The target, a DUF4327 domain-containing protein from Cyanophyceae: MSTGTLSTSQPTRYTIEVIREEARQLVEKGIISRKQPIYTLCQYIPAREWVCVECELEQCDYLLRDRIGDLLSHESWEND

The starting antibody Fv: VH: EVTLKESGPALVKPTQTLTLTCTFSGFSLTTPKAEVGWIRQPPGKALEWLANIRGSDDKYYNPSLKNRLTISKDTSKNQVVLTMTNMDPVDTATYYCARAGFSGLGVWGQGTMVTVSS VL: DIQMTQSPSSLSASVGDRVTITCLASEDIDVLLAWYQQKPGKAPKLLIYAASKLLSGVPSRFSGSGSGTDYTLTISSLQPEDFATYYCQQIYSDLLTFGGGTKVEIK

Predicted structure:
Amino acid sequence: MSTGTLSTSQPTRYTIEVIREEARQLVEKGIISRKQPIYTLCQYIPAREWVCVECELEQCDYLLRDRIGDLLSHESWEND
Amino acid sequence: EVTLKESGPALVKPTQTLTLTCTFSGFSLTTPKAEVGWIRQPPGKALEWLANIRGSDDKYYNPSLKNRLTISKDTSKNQVVLTMTNMDPVDTATYYCARAGFSGLGVWGQGTMVTVSS
Amino acid sequence: DIQMTQSPSSLSASVGDRVTITCLASEDIDVLLAWYQQKPGKAPKLLIYAASKLLSGVPSRFSGSGSGTDYTLTISSLQPEDFATYYCQQIYSDLLTFGGGTKVEIK
Repeated sequence: MSTGTLSTSQPTRYTIEVIREEARQLVEKGIISRKQPIYTLCQYIPAREWVCVECELEQCDYLLRDRIGDLLSHESWEND
Repeated sequence: EVTLKESGPALVKPTQTLTLTCTFSGFSLTTPKAEVGWIRQPPGKALEWLANIRGSDDKYYNPSLKNRLTISKDTSKNQVVLTMTNMDPVDTATYYCARAGFSGLGVWGQGTMVTVSS
Repeated sequence: DIQMTQSPSSLSASVGDRVTITCLASEDIDVLLAWYQQKPGKAPKLLIYAASKLLSGVPSRFSGSGSGTDYTLTISSLQPEDFATYYCQQIYSDLLTFGGGTKVEIK
């Protein structure tokens, strides 16, 4: 059983799920759109933190040309 | 460490079909977003993008060549295959495969020279 | 599809010179542009992505700039190992177009 699995009070600052949640909130507020490149998020994340965001995106095989919509489509995961 | 290596014939006759295989390691196309591409370069000339394939099986082709190109993958063998029909001497080039990352085409194979002549 | 016009096609320069290479996209590519270096007999090597971001290990004398349709690669003080051919590539669309290349030769 993996519920309540956090051994610390916080997850890794910019896991892929944190990045998706940030993007989702920006889309819901109408600040960015699903048609814009993922790189658009750079405008809303402090420059020093963006390096960590890029590392996480690279580890998840996202490409620079991928769109915000591609990032958020993972939410429709069939297994839930 | 990510590596890619191209294999296929060094010599092809005009009108024949070229089949090139890219064998890679250090990543997998079981991940839907991972991407491998093919690029060619005629001797002394510019790079020309040919085709890309993702782990999701999405495929993208150079529009000027798409009637001649087929890209496919064999995920269990860590291979991507490019087929190009109706070869002509102008298709003589070095053919590269490369892994696409967030930053662009970050890891390339060494390339394989394909000569098209009688 | 997006056409990339790279200029000049070649240039001659001396060690220590400042070198500027340009790429013009046929439509706005939103800084999604990469720069590659290629030496004879070798595969291209990625230098810069997102128009201005240097890959780890790329010397700081390389820089990229631009937005919209106009992009520039600059080498602030040319070194002997920088004599090569440089290519831009738009990575905005799924149809990945390269520029025609710029050969940088020793004067």

Residues are numbered sequentially along each chain, not by an antibody scheme. Those marked VH or VL belong to the binder, and all others to the target. Every structure and every statement about binding here was computed, not measured.

The site combined helical residues, including Tyr39, Glu54, Leu57 and Glu58, with Pro37 and a loop running from Asp61 to Arg67. VH Phe102 lay in the middle against Leu63 and Leu64, while VL Val31, Leu32, Tyr49 and Ala50 covered the surface around Tyr39 and Leu64. Salt bridges surrounded this core: VH Arg99 paired with Glu58 and Asp61, VH Arg54 with Asp66, and both VH Glu35 and VL Asp94 with Arg65. Each variant was built on the best design so far and compared with it.

VH G101L, in CDR-H3, greatly increased predicted affinity. The glycine had only grazed Glu58, Tyr62 and Leu63. The leucine rested against Glu58, and neighbouring VH Ala100 came into contact with Leu63. Replacing glycine both adds surface and restricts the backbone, so better packing or a steadier loop could have been responsible. The change was carried forward.

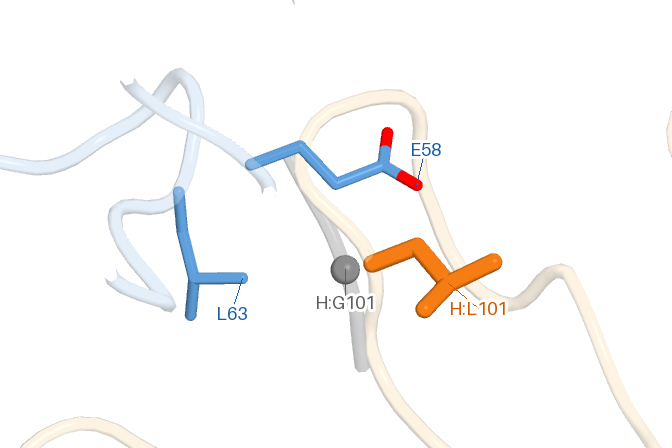
VH G101L beside Glu58 and Leu63, with the old residue in gray, the new side chain in orange and target residues in blue. In every panel, a dashed line is a polar contact in that particular model; a bond that most other predictions lack is treated as absent in the text.

VL L96W, in CDR-L3, came out behind in the prediction. Where leucine had scarcely reached Arg65, tryptophan lay against both Leu63 and Arg65, and VH Tyr60 also met Arg65. However, VH Arg54 lost its contact with Leu63. The large ring may have added contacts at the cost of disturbing existing ones.

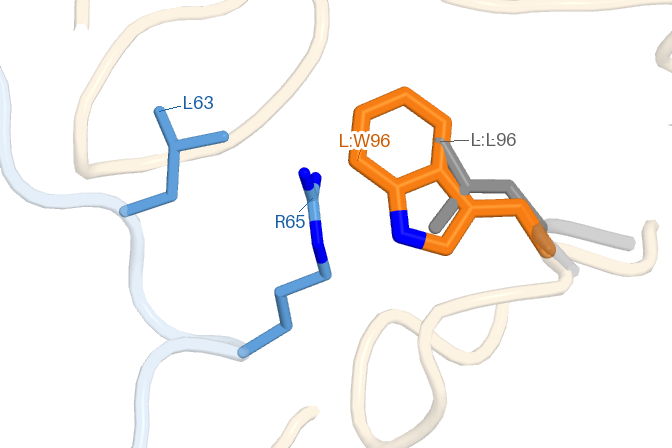
VL L96W with the target's Leu63 and Arg65.

VL D94Y, in the same loop, left predicted affinity about the same. The salt bridge to Arg65 gave way to a tyrosine that lay along that arginine and hydrogen-bonded to Asp70. The new interactions apparently made up for the lost charge pair without surpassing it, and aspartate was retained.

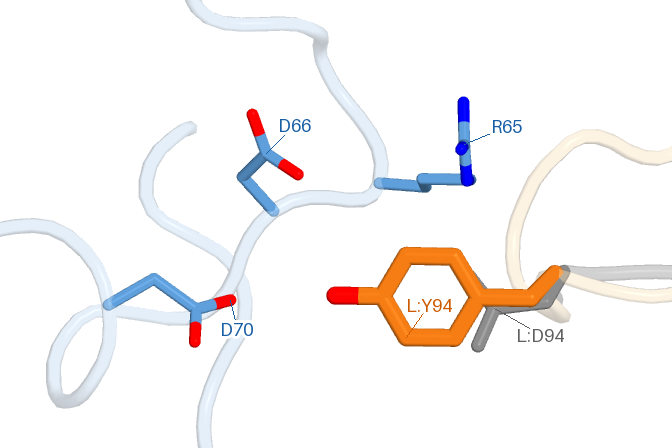
VL D94Y near Arg65, Asp66 and Asp70.

The predicted effect of VL S93L, also in CDR-L3, was negative. Serine had sat at the fringe of Arg65, and leucine made only glancing contact with Arg65 and Arg67. These contacts did not explain the loss, although a nonpolar side chain generally gains little where it cannot be buried.

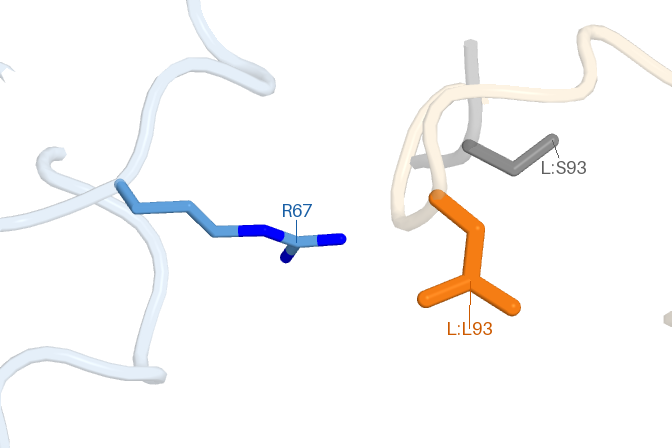
VL S93L with the target's Arg67.

With VL L32I, in CDR-L1, the prediction was essentially unchanged. Isoleucine met Pro37, Tyr39 and Leu64 just as leucine had. This patch seemed indifferent to the branching of a nonpolar side chain of that size, and leucine stayed.

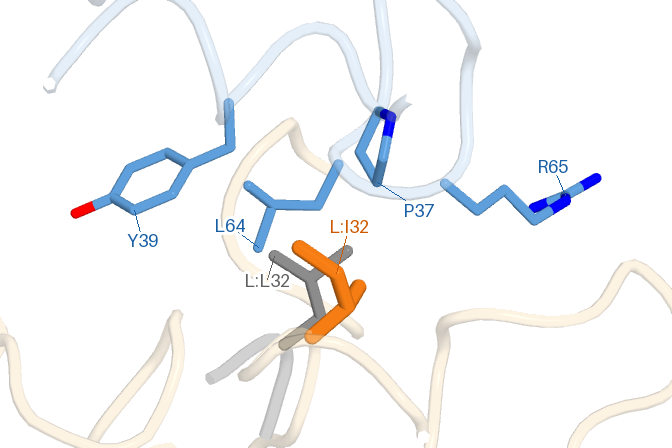
VL L32I among Pro37, Tyr39, Leu64 and Arg65.

VH P32K, in CDR-H1, sharply decreased predicted affinity. In the best design so far, the proline had rested on Trp77. Lysine gave up that contact and only brushed Asp61, while VL Tyr92 lost its contact with Pro37. Proline often stacks well on aromatic rings and also fixes backbone shape, so either role may have mattered.

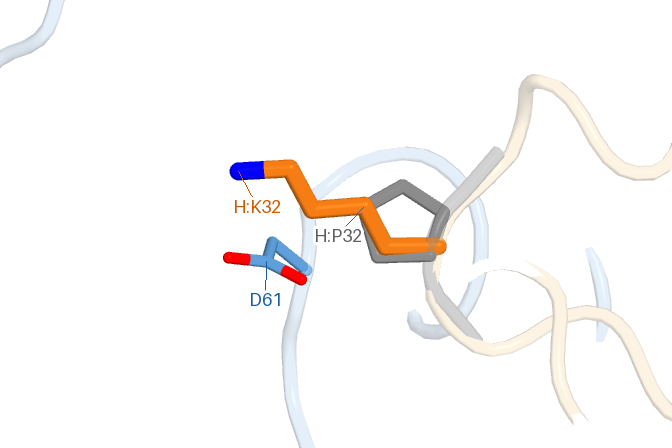
VH P32K near Asp61, with the old binder laid onto the new pose.

VH A100F, in CDR-H3, fell behind in the prediction. Phenylalanine contacted Leu63, as alanine already had, but VH Arg54 no longer did. As with the tryptophan at VL 96, extra bulk near Leu63 may have displaced a useful neighbour. That lost contact was unlikely to be the whole explanation, since it had also disappeared in the neutral VL D94Y variant.

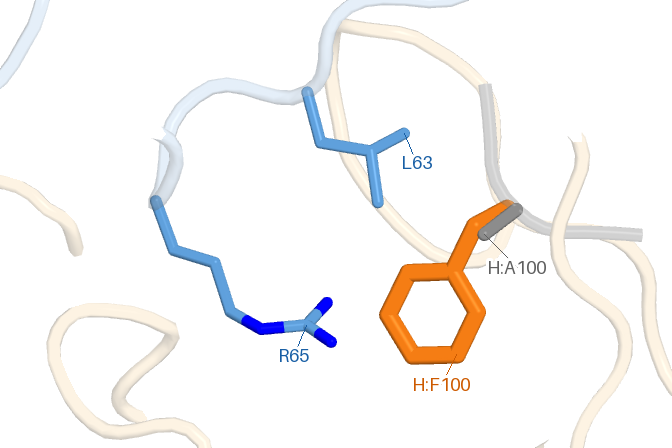
VH A100F beside Leu63 and Arg65.

VL A50L, in CDR-L2, had a strongly negative predicted effect. Alanine had fitted against Tyr39, whereas the leucine variant could not be placed on the target with confidence, so its contacts were unknown. A plausible reading was that the space beside Tyr39 suited a methyl group and could not take a leucine.

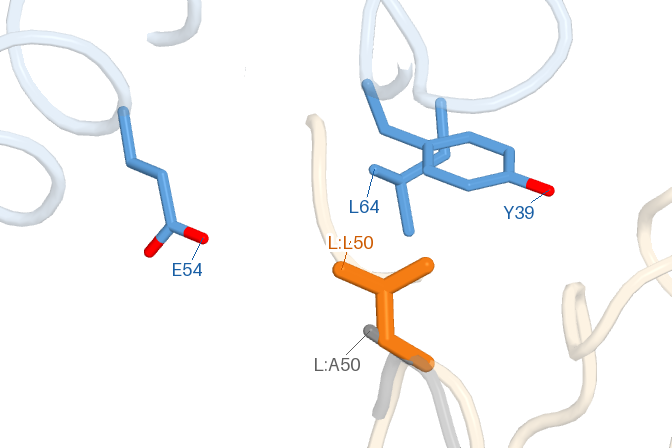
VL A50L with Tyr39, Glu54 and Leu64.

Predicted affinity decreased with VH E35W, in CDR-H1. Glutamate had both touched Leu63 and formed a salt bridge with Arg65, and tryptophan kept only the Leu63 contact. The negative charge was probably useful here, especially as VH Arg54 placed another positive charge close to Arg65.

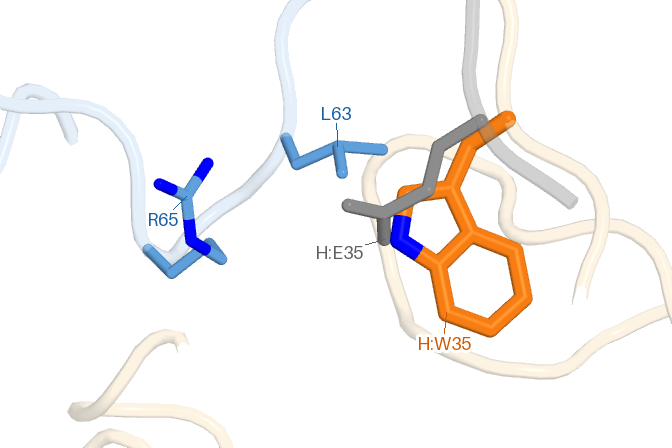
VH E35W next to Leu63 and Arg65.

VH R99N, in CDR-H3, came out far behind in the prediction. In the best design so far, this arginine formed a salt bridge with Asp61, though no longer with Glu58. No reliable binding geometry emerged for the variant. Asparagine is shorter and neutral, so it presumably could not supply the reach or charge that this acidic part of the target favoured.

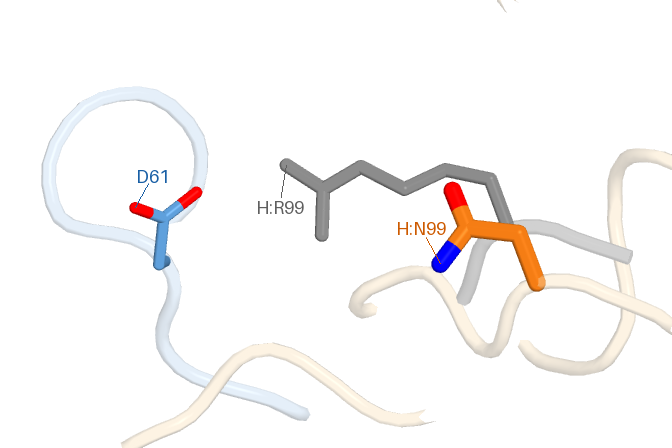
VH R99N with the target's Asp61.

VL K53W, in CDR-L2, lowered predicted affinity. Lysine had made only marginal contact with Tyr39 and Glu54, while tryptophan formed a hydrogen bond to Tyr39. The contacts alone did not account for the decline. Losing a positive charge near Glu54 may have cost more than the new bond returned.

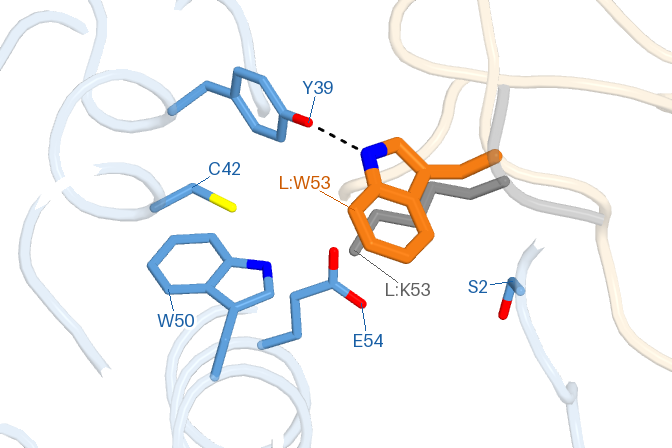
VL K53W with target residues including Tyr39, Trp50 and Glu54.

For VH F102D, in CDR-H3, the predicted effect was strongly negative. Phenylalanine had nestled among Tyr39, Glu54, Leu57, Glu58, Leu63 and Leu64, with a backbone-to-backbone hydrogen bond to Leu64. The aspartate variant yielded no trustworthy complex. It probably suffered twice, by removing a ring from a surface rich in leucine and by putting a negative charge near Glu54 and Glu58.

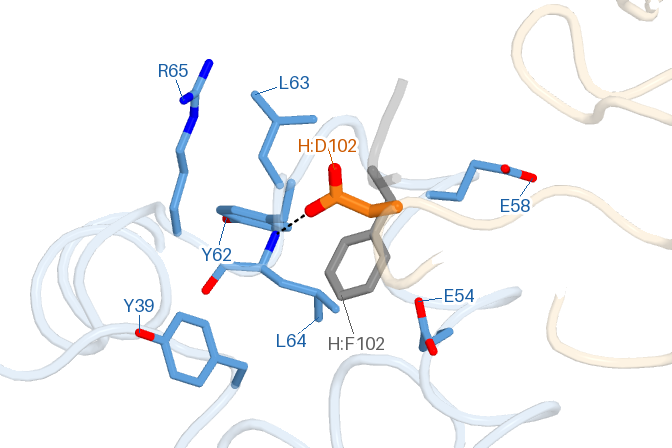
VH F102D amid Tyr39, Glu54, Glu58 and the stretch from Tyr62 to Arg65.

VL I91T, in CDR-L3, came out ahead in the prediction. Isoleucine had leaned on Leu64. With threonine, that contact was replaced by a hydrogen bond between the residue's backbone and the backbone of Arg65. Because the bond did not involve the threonine hydroxyl, the smaller side chain may simply have let the main chains approach more favourably. The change joined VH G101L in the best design so far.

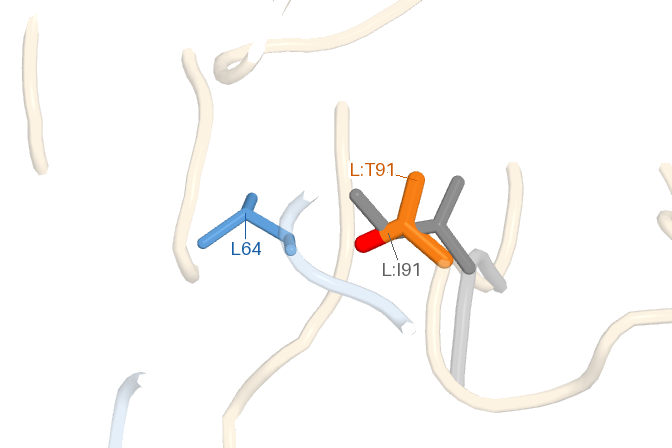
VL I91T beside the target's Leu64.

VH L101G, which restored the starting glycine in CDR-H3, greatly decreased predicted affinity. By this stage the leucine made only light contact with Glu58 and Leu63. Glycine skimmed those residues and Tyr62, and VH Arg99 regained its salt bridge with Glu58. So large a loss was hard to explain from direct contacts, which suggested that leucine helped mainly by shaping the loop. Leucine was kept.

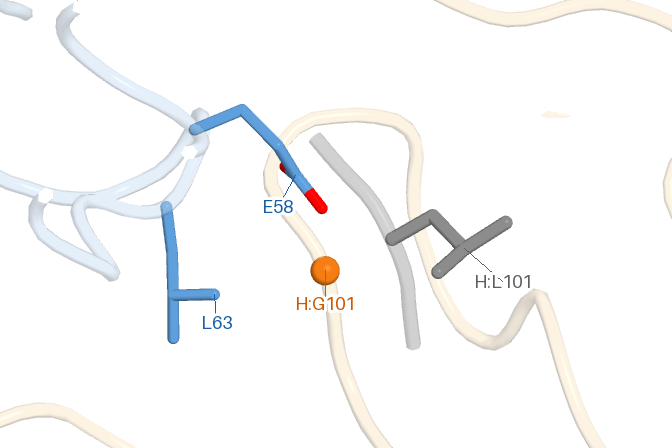
VH L101G with Glu58 and Leu63.

VL L32D, in CDR-L1, put the design far behind in the prediction. Leucine had covered Pro37, Tyr39 and Leu64, and with aspartate the placement of the binder became uncertain. Burying a carboxylate against such a nonpolar patch would strip away its water without offering a counter-charge, a likely reason for the loss.

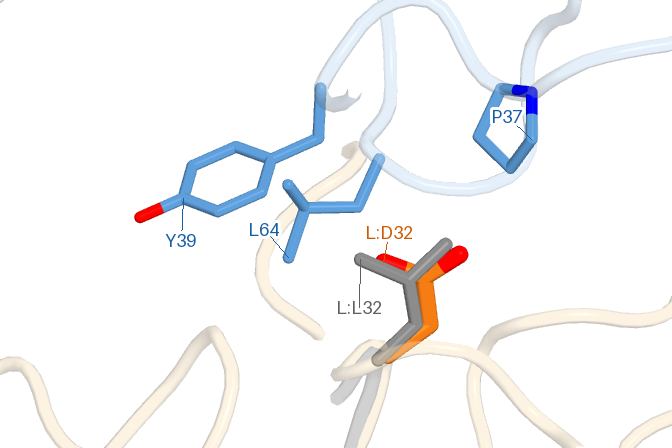
VL L32D near Pro37, Tyr39 and Leu64, with the variant laid onto the earlier design's pose.

Predicted affinity dropped steeply with VH R54F, in CDR-H2. Despite lying near Arg65, the arginine had formed a salt bridge with Asp66, hydrogen-bonded to the backbone of Asp61 and rested against Leu63. The variant gave no dependable structure of the complex. Phenylalanine can offer nonpolar contact but neither polar interaction, which pointed to the importance of arginine's charged end.

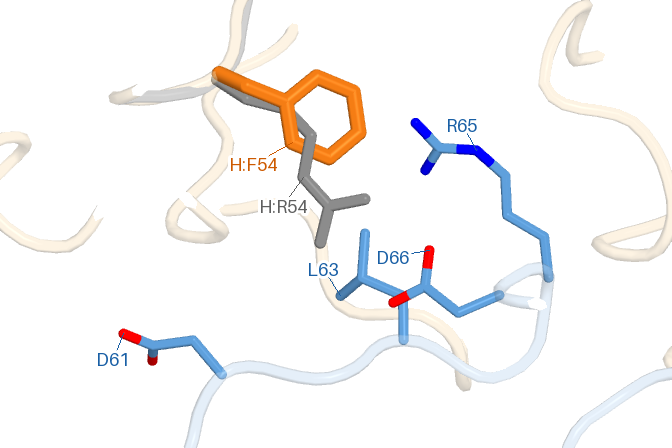
VH R54F near Asp61, Leu63, Arg65 and Asp66, with the variant laid onto the earlier design's pose.

VL L32Y had a large negative predicted effect. This CDR-L1 variant could not be modelled confidently on the target, so nothing showed what replaced leucine's contacts with Pro37, Tyr39 and Leu64. Taken with the neutral isoleucine and the unfavourable aspartate, the result suggested that the patch needed a medium-sized aliphatic side chain, and that tyrosine was too large or too rigid.

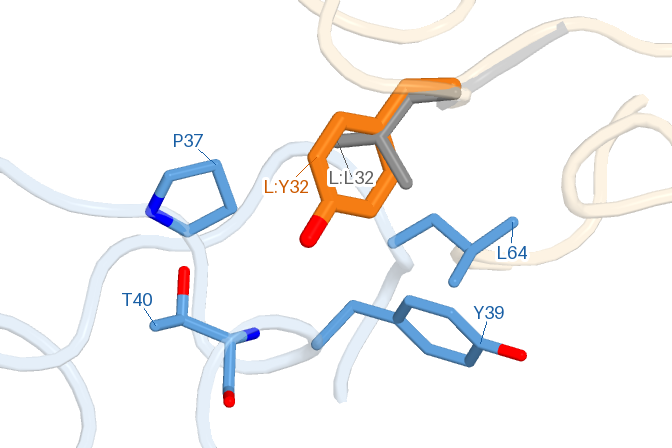
VL L32Y near Pro37, Tyr39, Thr40 and Leu64, with the variant laid onto the earlier design's pose.

VH T31R, in CDR-H1, increased predicted affinity. Threonine had been hydrogen-bonded to Asp61. Arginine formed a salt bridge with that residue and also reached the backbone of Gln59 with a hydrogen bond. Its length and positive charge appeared to suit this acidic edge of the site, and the change was kept.

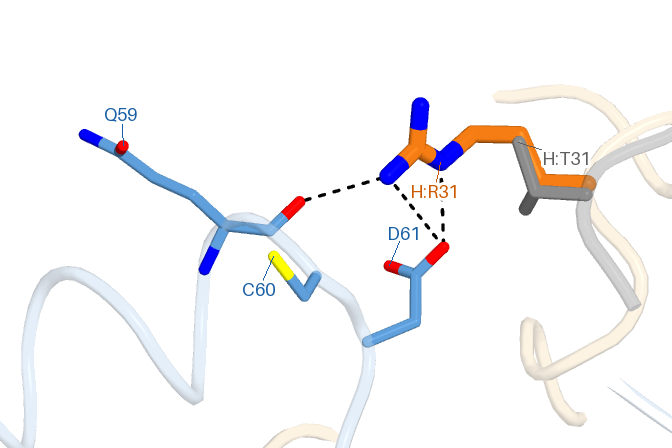
VH T31R with Gln59, Cys60 and Asp61.

The best design overall carried VH T31R/G101L and VL I91T. It came out far ahead of the start in the prediction, and its interface was modelled with confidence.

Its sequence: VH: EVTLKESGPALVKPTQTLTLTCTFSGFSLTRPKAEVGWIRQPPGKALEWLANIRGSDDKYYNPSLKNRLTISKDTSKNQVVLTMTNMDPVDTATYYCARALFSGLGVWGQGTMVTVSS VL: DIQMTQSPSSLSASVGDRVTITCLASEDIDVLLAWYQQKPGKAPKLLIYAASKLLSGVPSRFSGSGSGTDYTLTISSLQPEDFATYYCQQTYSDLLTFGGGTKVEIK

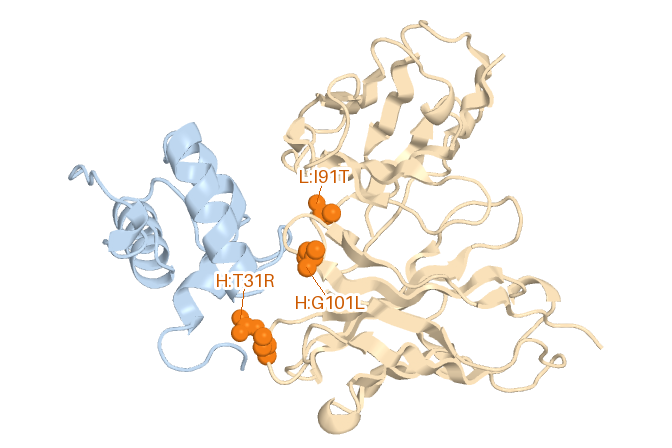
The whole final complex, with the target in pale blue, the binder in pale orange and the side chains that differ from the start as orange spheres.

Against this target, the predictions favoured a closely fitted nonpolar centre. That meant an aromatic ring at VH 102 against Leu57, Leu63 and Leu64, a medium aliphatic side chain at VL 32 against Pro37 and Tyr39, and small residues at VL 50 and VH 100. They also preferred leucine over glycine at VH 101, proline over lysine at VH 32 and threonine over isoleucine at VL 91, perhaps partly for the loop shapes these allowed.

Around that centre, they favoured complementary charges: arginines at VH 31 and VH 99 for Asp61, arginine at VH 54 for Asp66, and glutamate at VH 35 for Arg65. VL 94 was more tolerant, accepting aspartate or tyrosine. They argued against putting acidic residues into the nonpolar centre, removing the VH salt bridges to Asp61, Arg65 or Asp66, or enlarging side chains that already fitted. Bulky nonpolar replacements at VL 53, VL 93 and VL 96 also lowered predicted affinity, even where they added contacts.